The target is a protein from Hyphomicrobiales bacteria, annotated as an RND transporter. Its site combines a methionine-rich strand, a neighbouring loop with both charged and hydrophobic residues, and a nearby arginine and isoleucine. The binder is a nanobody (VHH).

Target sequence: MTHNKFAAATLAFALLSSSAVLAQDAMVKGEVKKVDEAAKKITLKHDPIKSLGMDEGMTMVFRVQDPAMLKQVKAGDKVQFTAERGSDGIAITKIEKSK

Starting binder: EVQLLESGGGEVQPGGSLRLSCAASGFTAKYYVQSWYRQAPGKQREWVSVISRSGSTGYAESVKGRFTISRDNAKNTLYLQMSSLRAEDTAVYYCVRADFRPVGGTYYMDDYWGQGTLVTVKP

Folding the sequences together gives this model.
């Protein structure tokens, strides 16, 4: 009768920085409908944004925090973004293309 | 006429509690997104909390677990229950109603702001 020992390869270092990813500012998916560089605004058809009280998706105009963001995207692009409500309305704080 | 009237601010010791109220008139609050914002001296306004039309809530990370937003539809009044207050919570607190204005199938968000109520957390 052969004894089989489980060779538990337990060399998994638990040195992961567990707090590097927070769900609090998760990127929101959307599609660029219009870019208006002169007005520093972008129109997005986006998924719900619960933290901003948007329980359903909508097509909405956003101001951008950094106008350079508008040079990175064009109408038709699928994007992920973050937005914050400020004193001048909602502004995009980060945006990047997605697949 | 749309009005948002904040009350309940004042001085409090660190670790203390306050409840802010925002009485709405000229509209039915449950049909709108409402928010609390604050502005500390020398700082930009920052978002604190939101309640959606469906009653779903959201909080800034800095206040989660300490602040609770609620709405009493019978009184047409928004509340912010603040607990475990800290010096960095010192600010003017504003009640905000978001309007989602449609123009040709695209929405713009226009806000209506109250005049604010001062919260001072002593050093």
């Amino acid at each position: 009768m052969t004894h089989n020992k489980f060779a538990a390869a337990t060399l998994a270092f638990a040195l992961l920085s567990s707090s590097a990813v927070l769900a609090q500012d998760a990127m929101v998916k959307g599609e660029v409908k219009k870019v208006d560089e002169a007005a520093k605004k972008i129109t997005l058809k986006h998924d719900p944004i619960k933290s901003l009280g948007m329980d359903e998706g909508m097509t909405m105009v956003f101001r951008v925090q950094d106008p350079a963001m508008l040079k990175q995207v064009k109408a038709g692009d699928k994007v992920q973004f973050t937005a914050e409500r400020g004193s001048d309305g909602i502004a995009i704080t980060k945006i990047e293309k997605s697949k | 006429e749309v009005q948002l009237l904040e009350s309940g601010g004042g001085e409090v010791q660190p670790g203390g509690s306050l409840r802010l109220s925002c009485a709405a008139s000229g509209f039915t609050a449950k049909y709108y997104v409402q928010s609390w914002y604050r502005q500390a001296p020398g700082k930009q306004r920052e978002w604190v909390s939101v309640i959606s039309r469906s009653g779903s809530t959201g909080y800034a990370e800095s206040v989660k677990g300490r602040f609770t937003i609620s709405r009493d539809n019978a009184k047409n009044t928004l509340y912010l229950q603040m607990s475990s207050l800290r010096a960095e919570d010192t600010a003017v607190y504003y009640c905000v109603r978001a309007d989602f204005r449609p123009v040709g199938g695209t929405y713009y968000m226009d806000d209506y702001w109250g005049q604010g109520t001062l919260v001072t957390v002593k050093p």

Every structure here, and every gain, loss or tie, is a computed estimate rather than a measurement. Residues are numbered sequentially along each chain, not by an antibody scheme, and belong to the binder unless marked as the target's.

In the starting model, CDR3, the third of the binder's variable loops, lies along the target strand. Tyr107 makes backbone hydrogen bonds with target Thr59 and Val61, while Phe100 and Met109 cover nearby methionines. CDR2 meets the target loop, where Ser52 and Ser54 hydrogen-bond to target Asp55. Framework Tyr37 and CDR3 Asp111 hold target Arg85. This design is the first lead.

## Trial 1: Ser35Arg

With Ser35Arg in place, the binder is predicted to underperform the current lead by a wide margin. Ser35, in CDR1, only grazes target Arg85, and the variant cannot be placed reliably on the target. A long, positive side chain beside another arginine may bring both crowding and repulsion. Serine stays.

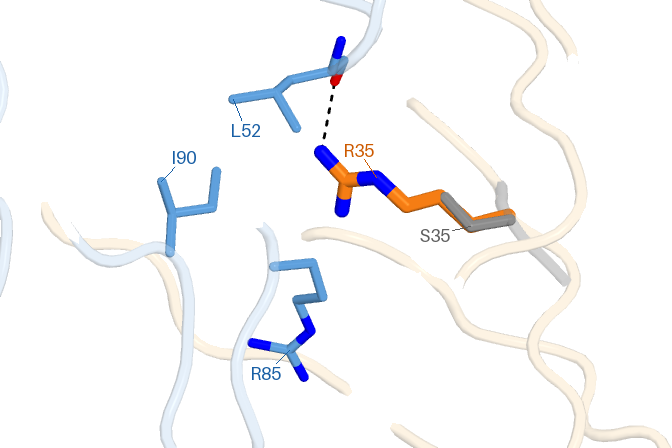
Ser35Arg is shown with the old side chain in gray, the new one in orange, and target Leu52, Arg85 and Ile90 in blue. In every panel, a dashed line is a polar contact in that particular model; only those that persist from model to model count as bonds in the text.

## Trial 2: Val33Leu

The short version for Val33Leu: likely worse binding. Either side chain at this CDR1 position rests on target Gly53, so the extra carbon finds no new partner. Meanwhile Thr106 loses target Thr59 and Met109 loses target Met54, suggesting that the longer residue disturbs how the binder sits. Valine is kept.

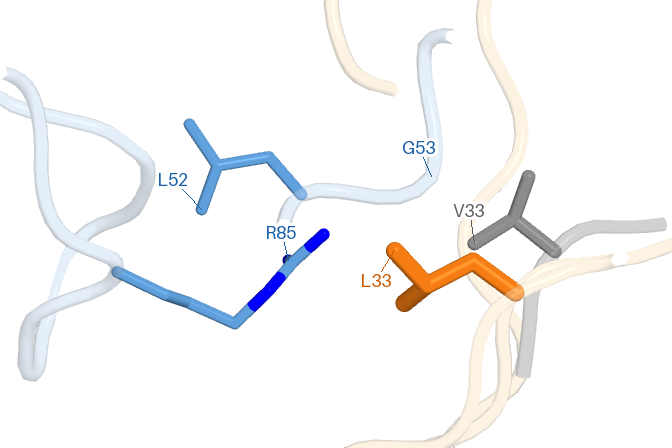
Val33Leu is shown with target Leu52, Gly53 and Arg85.

## Trial 3: Ser54Gly and Thr106Val

With Ser54Gly and Thr106Val in place, predicted binding stays about level. Glycine lacks the hydroxyl that bonded to target Asp55. In CDR3, valine keeps threonine's contacts with target Thr59 and Met60 and adds target Thr43. A loss and a gain may cancel, or both changes may matter little. Neither is carried forward.

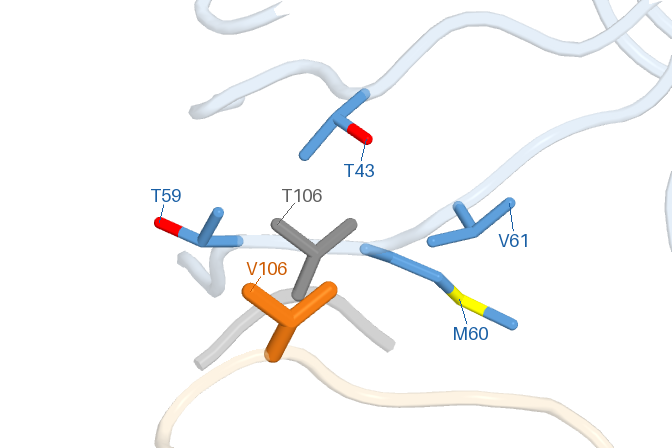
Thr106Val is shown with target Thr43, Thr59, Met60 and Val61, with the old binder overlaid on the new pose.

## Trial 4: Ala98Leu

Ala98Leu makes the design bind the target better, according to the prediction. The small CDR3 alanine hardly reaches target Arg85, whereas leucine settles against target Leu52, which Phe100 and Met109 now touch too. This hydrophobic cluster plausibly outweighs the loss of Tyr37's hydrogen bond to target Arg85 and of Met109's contacts with target Met54 and Met60. The variant becomes the current lead.

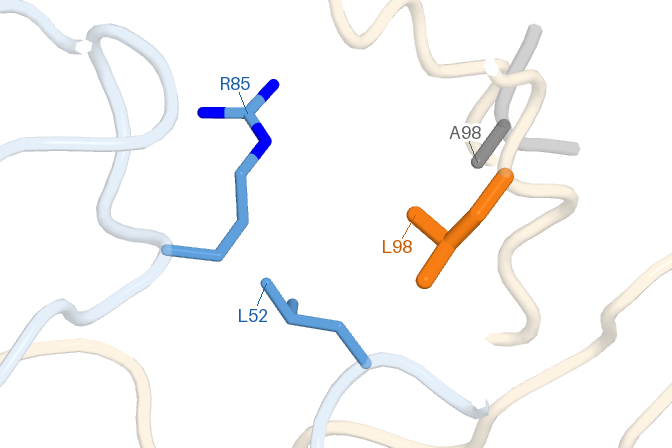
Ala98Leu is shown with target Leu52 and Arg85.

## Trial 5: Met109Pro

Carrying Met109Pro, the binder is expected to fall far short of the current lead. Methionine lies against target Leu52 and Ile90; proline keeps the isoleucine but exchanges the leucine for target Met60. Leu98 and Phe100 also lose target Leu52. Proline is short and restricts the backbone, so it may reshape CDR3 enough to break up the cluster. Methionine stays.

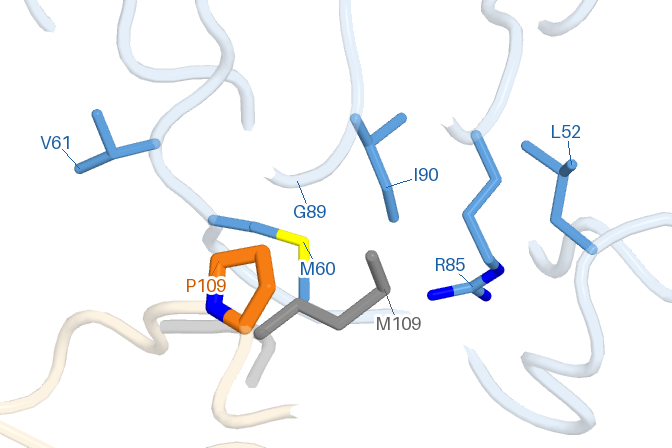
Met109Pro is shown among target Leu52, Met60, Val61, Arg85, Gly89 and Ile90.

## Trial 6: Ser52His and Thr106Asn

In brief, for Ser52His with Thr106Asn: likely much worse binding. Ser52 sits against target Gly53 and hydrogen-bonds to target Asp55, while Thr106 lies on target Thr59 and Met60. The variant has no dependable binding pose. Histidine may be too bulky for the serine's space, but its effect cannot be separated from the asparagine's. Both are dropped.

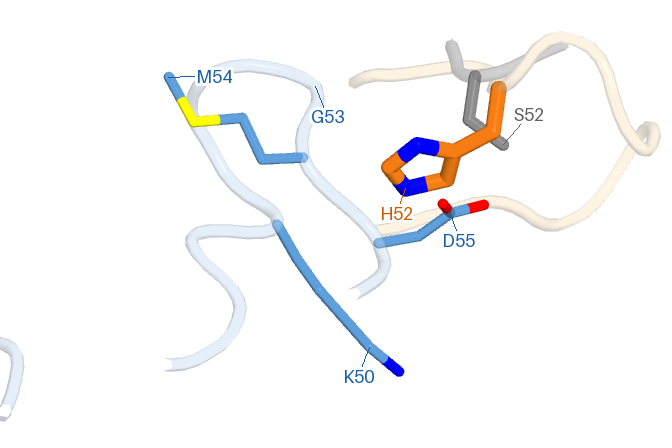
Ser52His is shown with target Lys50, Gly53, Met54 and Asp55.

## Trial 7: Val33Tyr

With Val33Tyr in place, computed binding falls steeply. In the current lead, valine just brushes target Leu52 and Gly53. Tyrosine reaches target Met54 and hydrogen-bonds to target Asp55, but Trp47 and Val50 lose contacts with target Ser51, and Ser52 comes off target Gly53. The large ring seems to win its own contacts at its neighbours' expense, and the lead is unchanged.

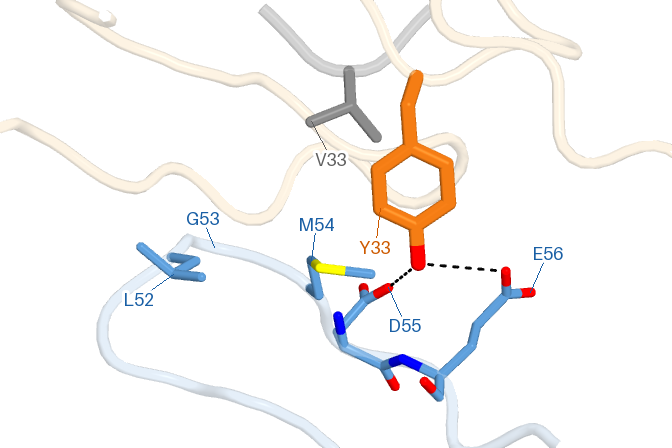
Val33Tyr is shown beside the target loop from Leu52 to Glu56.

## Trial 8: Phe100Trp and Tyr108Met

Together, Phe100Trp and Tyr108Met make the design bind worse in the model. Phe100 touches target Leu52, Met54, Met58 and Met60. Tryptophan keeps only the packing with target Met54, though it hydrogen-bonds to the backbone of target Leu52. Met108 gives up tyrosine's contact with target Val61, and the binder shifts. Lost hydrophobic packing at either position could be responsible, and neither change is kept.

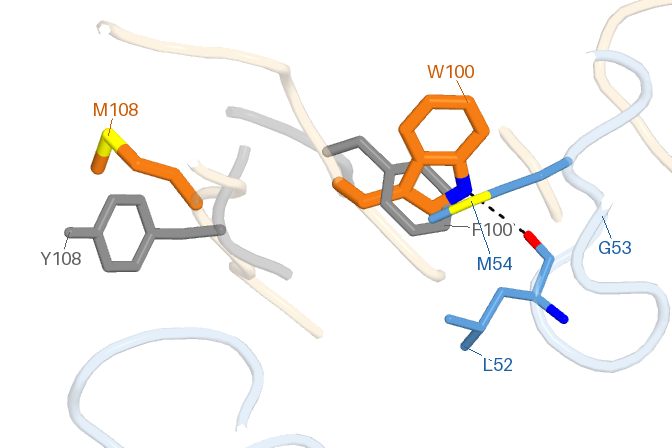
Phe100Trp and Tyr108Met are shown with target Leu52, Gly53 and Met54, with the old binder overlaid on the new pose.

## Trial 9: Leu98Met

With Leu98Met in place, the binder is predicted to trail the current lead badly. Methionine lies against target Arg85 instead of target Leu52, which Phe100 and Met109 also lose. Hydrophobicity alone appears insufficient here: branched leucine may organise the surrounding side chains as flexible methionine cannot. Leucine stays.

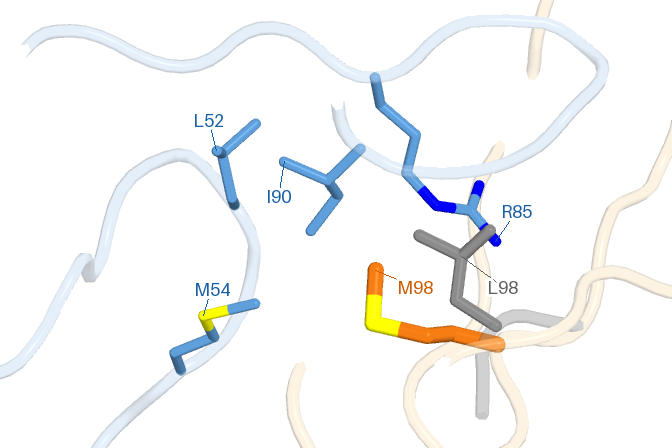
Leu98Met is shown with target Leu52, Met54, Arg85 and Ile90, with the old binder overlaid on the new pose.

## Trial 10: Val50Leu

The short version for Val50Leu: a large predicted loss of binding. This CDR2 valine fits against target Ser51 and Gly53, while leucine only skims target Lys50 and Gly53. Ser52 loses its hold on target Gly53 and Asp55, and Trp47 its hydrogen bond to the backbone of target Ser51. The longer side chain probably props the target loop away. Valine is retained.

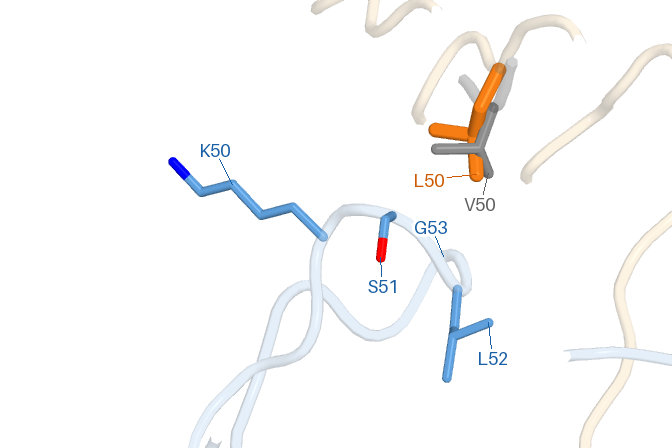
Val50Leu is shown with target Lys50, Ser51, Leu52 and Gly53.

## Trial 11: Ser52Glu

With Ser52Glu in place, modelled binding drops sharply. No trustworthy pose emerges, so the explanation rests on the serine's contacts with target Gly53 and Asp55. Glutamate replaces a small hydrogen-bond donor with a larger negative group, which would probably crowd the loop and repel the aspartate. Serine stays.

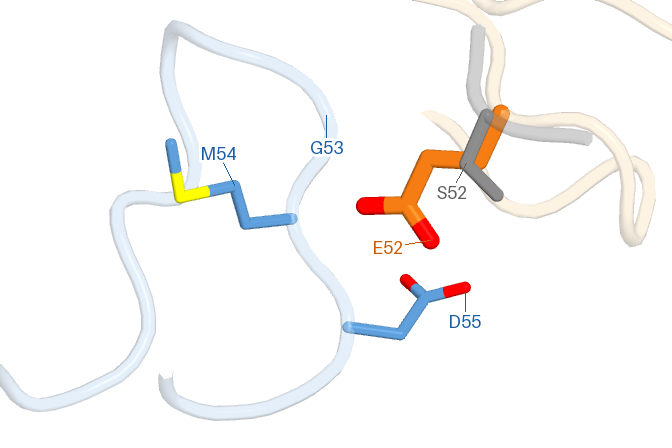
Ser52Glu is shown with target Gly53, Met54 and Asp55, with the variant overlaid on the earlier design's pose.

## Trial 12: Gly58Arg

Gly58Arg is predicted to make the design bind the target better. The CDR2 glycine scarcely meets target Lys50, whereas arginine packs against it. This puts positive charges close together, but both side chains have long hydrocarbon stems, and their packing may outweigh the repulsion. The current lead now carries Gly58Arg and Ala98Leu.

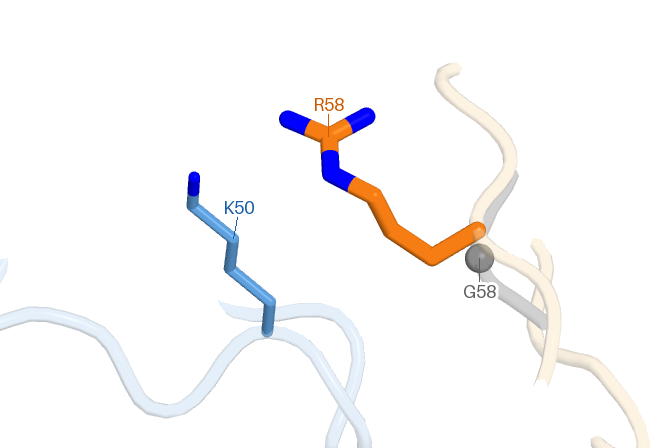
Gly58Arg is shown with target Lys50.

## Trial 13: Ala29Tyr and Met109Pro

With Ala29Tyr and Met109Pro, the binder is computed to perform far below the current lead. Ala29, in CDR1, has no stable target contact, while Met109 touches target Leu52, Arg85 and Ile90. The variant's placement is too uncertain to interpret. Trial 5 makes proline the likelier cause, although tyrosine may contribute. Both are discarded.

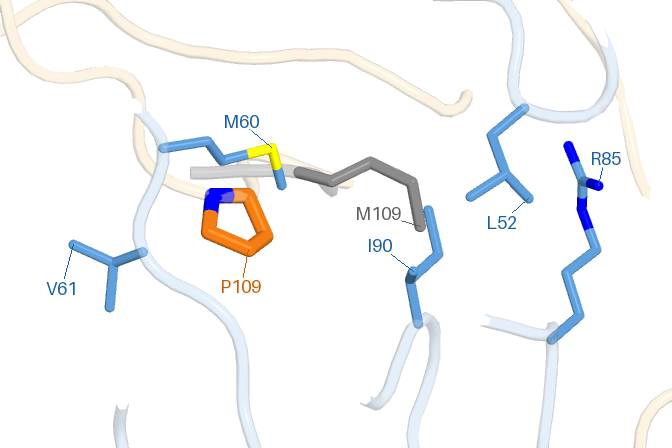
Met109Pro is shown with target Leu52, Met60, Val61, Arg85 and Ile90.

## Trial 14: Phe100Leu

In brief, for Phe100Leu: much weaker binding is expected. The phenylalanine ring spans target Met54, Met58 and Met60, and leucine reaches only the latter two. The binder shifts, with Met109 gaining target Met60 and Leu98 leaving target Leu52. In this sequence background, the smaller side chain seems to give up packing without enough in return. The lead is unchanged.

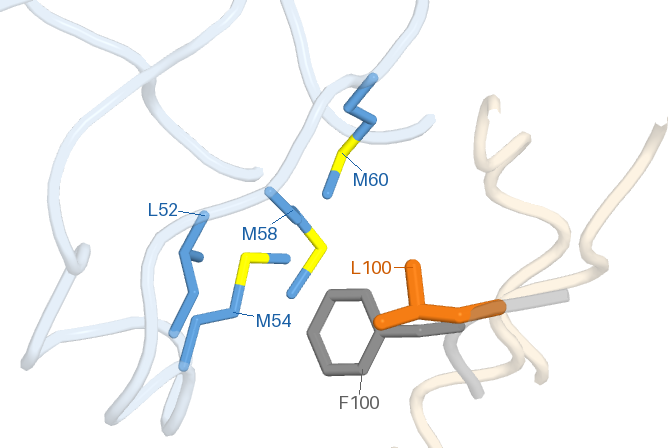
Phe100Leu is shown with target Leu52, Met54, Met58 and Met60.

## Trial 15: Arg53Asn and Met109Pro

With Arg53Asn and Met109Pro in place, predicted binding falls a long way. Arg53, in CDR2, pairs with target Glu56 in the starting design but has no steady partner in the current lead. Proline again replaces a methionine that touches target Leu52, Arg85 and Ile90, and no reliable pose results. Suspicion falls mainly on the proline, though Arg53Asn is not tested alone. Neither is kept.

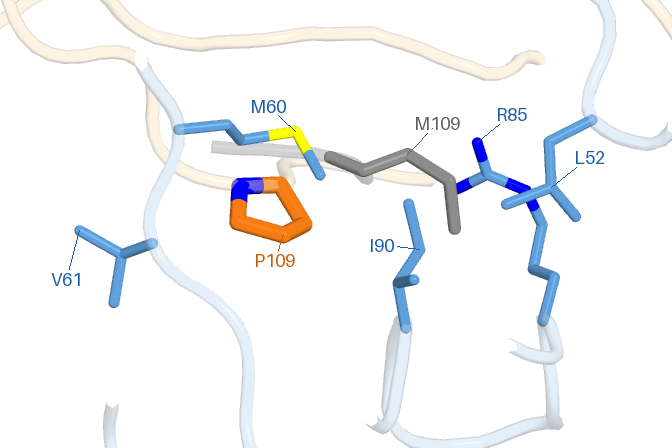
Met109Pro is shown near target Leu52, Met60, Val61, Arg85 and Ile90.

## Trial 16: Gln34Glu and Phe100Leu

Gln34Glu with Phe100Leu makes the design bind better in the prediction. Leu100 again keeps target Met58 and Met60 and loses target Met54, while neither residue at CDR1 position 34 makes a lasting target contact. The binder shifts: Tyr37 regains its hydrogen bond to target Arg85, Val96 packs against that arginine, Leu98 moves from target Leu52 to target Ile90, and Trp47 releases target Ser51.

Only Gln34Glu separates this variant from that of trial 14, so it makes the difference when Leu100 is present. It may act indirectly on the pose, but the contacts do not reveal how. Both changes are carried forward.

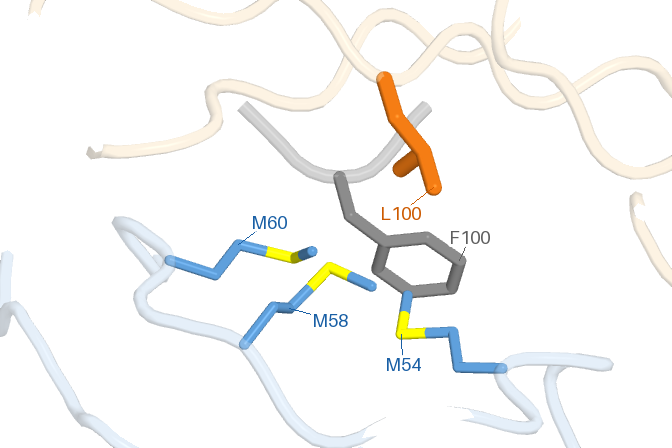
Phe100Leu is shown with target Met54, Met58 and Met60, with the old binder overlaid on the new pose.

## The resulting design

The best design carries Gln34Glu, Gly58Arg, Ala98Leu and Phe100Leu. It is predicted to bind far better than the starting design, and its interface is modelled with confidence.

Final binder: EVQLLESGGGEVQPGGSLRLSCAASGFTAKYYVESWYRQAPGKQREWVSVISRSGSTRYAESVKGRFTISRDNAKNTLYLQMSSLRAEDTAVYYCVRLDLRPVGGTYYMDDYWGQGTLVTVKP

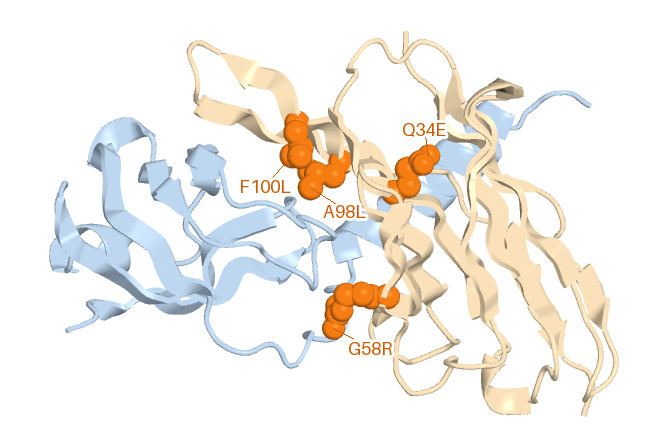
The whole complex is shown with the target in pale blue, the binder in pale orange, and the side chains that differ from the start as orange spheres.

## What this target wants

Along the target strand, the predictions favour a CDR3 that pairs backbone to backbone through Tyr107 and surrounds that pairing with hydrophobic packing. Tyr108 covers target Val61, and Met109 covers target Met60, Phe62 and Ile90. Leucine is preferred to alanine or methionine at position 98. Position 100 suits a hydrophobic side chain against target Met58 and Met60, with leucine favoured over phenylalanine only alongside Glu34.

At the target loop, the models favour compact residues: valines at positions 33 and 50, and serine at 52 to hydrogen-bond with target Asp55. Ser54 and Ser56 also bond to that aspartate, though Ser54 appears less critical. Longer side chains fit on either flank, with Arg53 pairing with target Glu56 and Arg58 lying against target Lys50. Target Arg85 is held by a salt bridge from Asp111, a hydrogen bond from Tyr37, and packing from Val96 and Trp113.

The predictions argue against larger residues at positions 33, 50 and 52, arginine at 35, proline at 109, and Trp100 combined with Met108. They also favour judging each change in context, since a new contact can cost several others, and a substitution that hurts alone can belong to a pair that helps.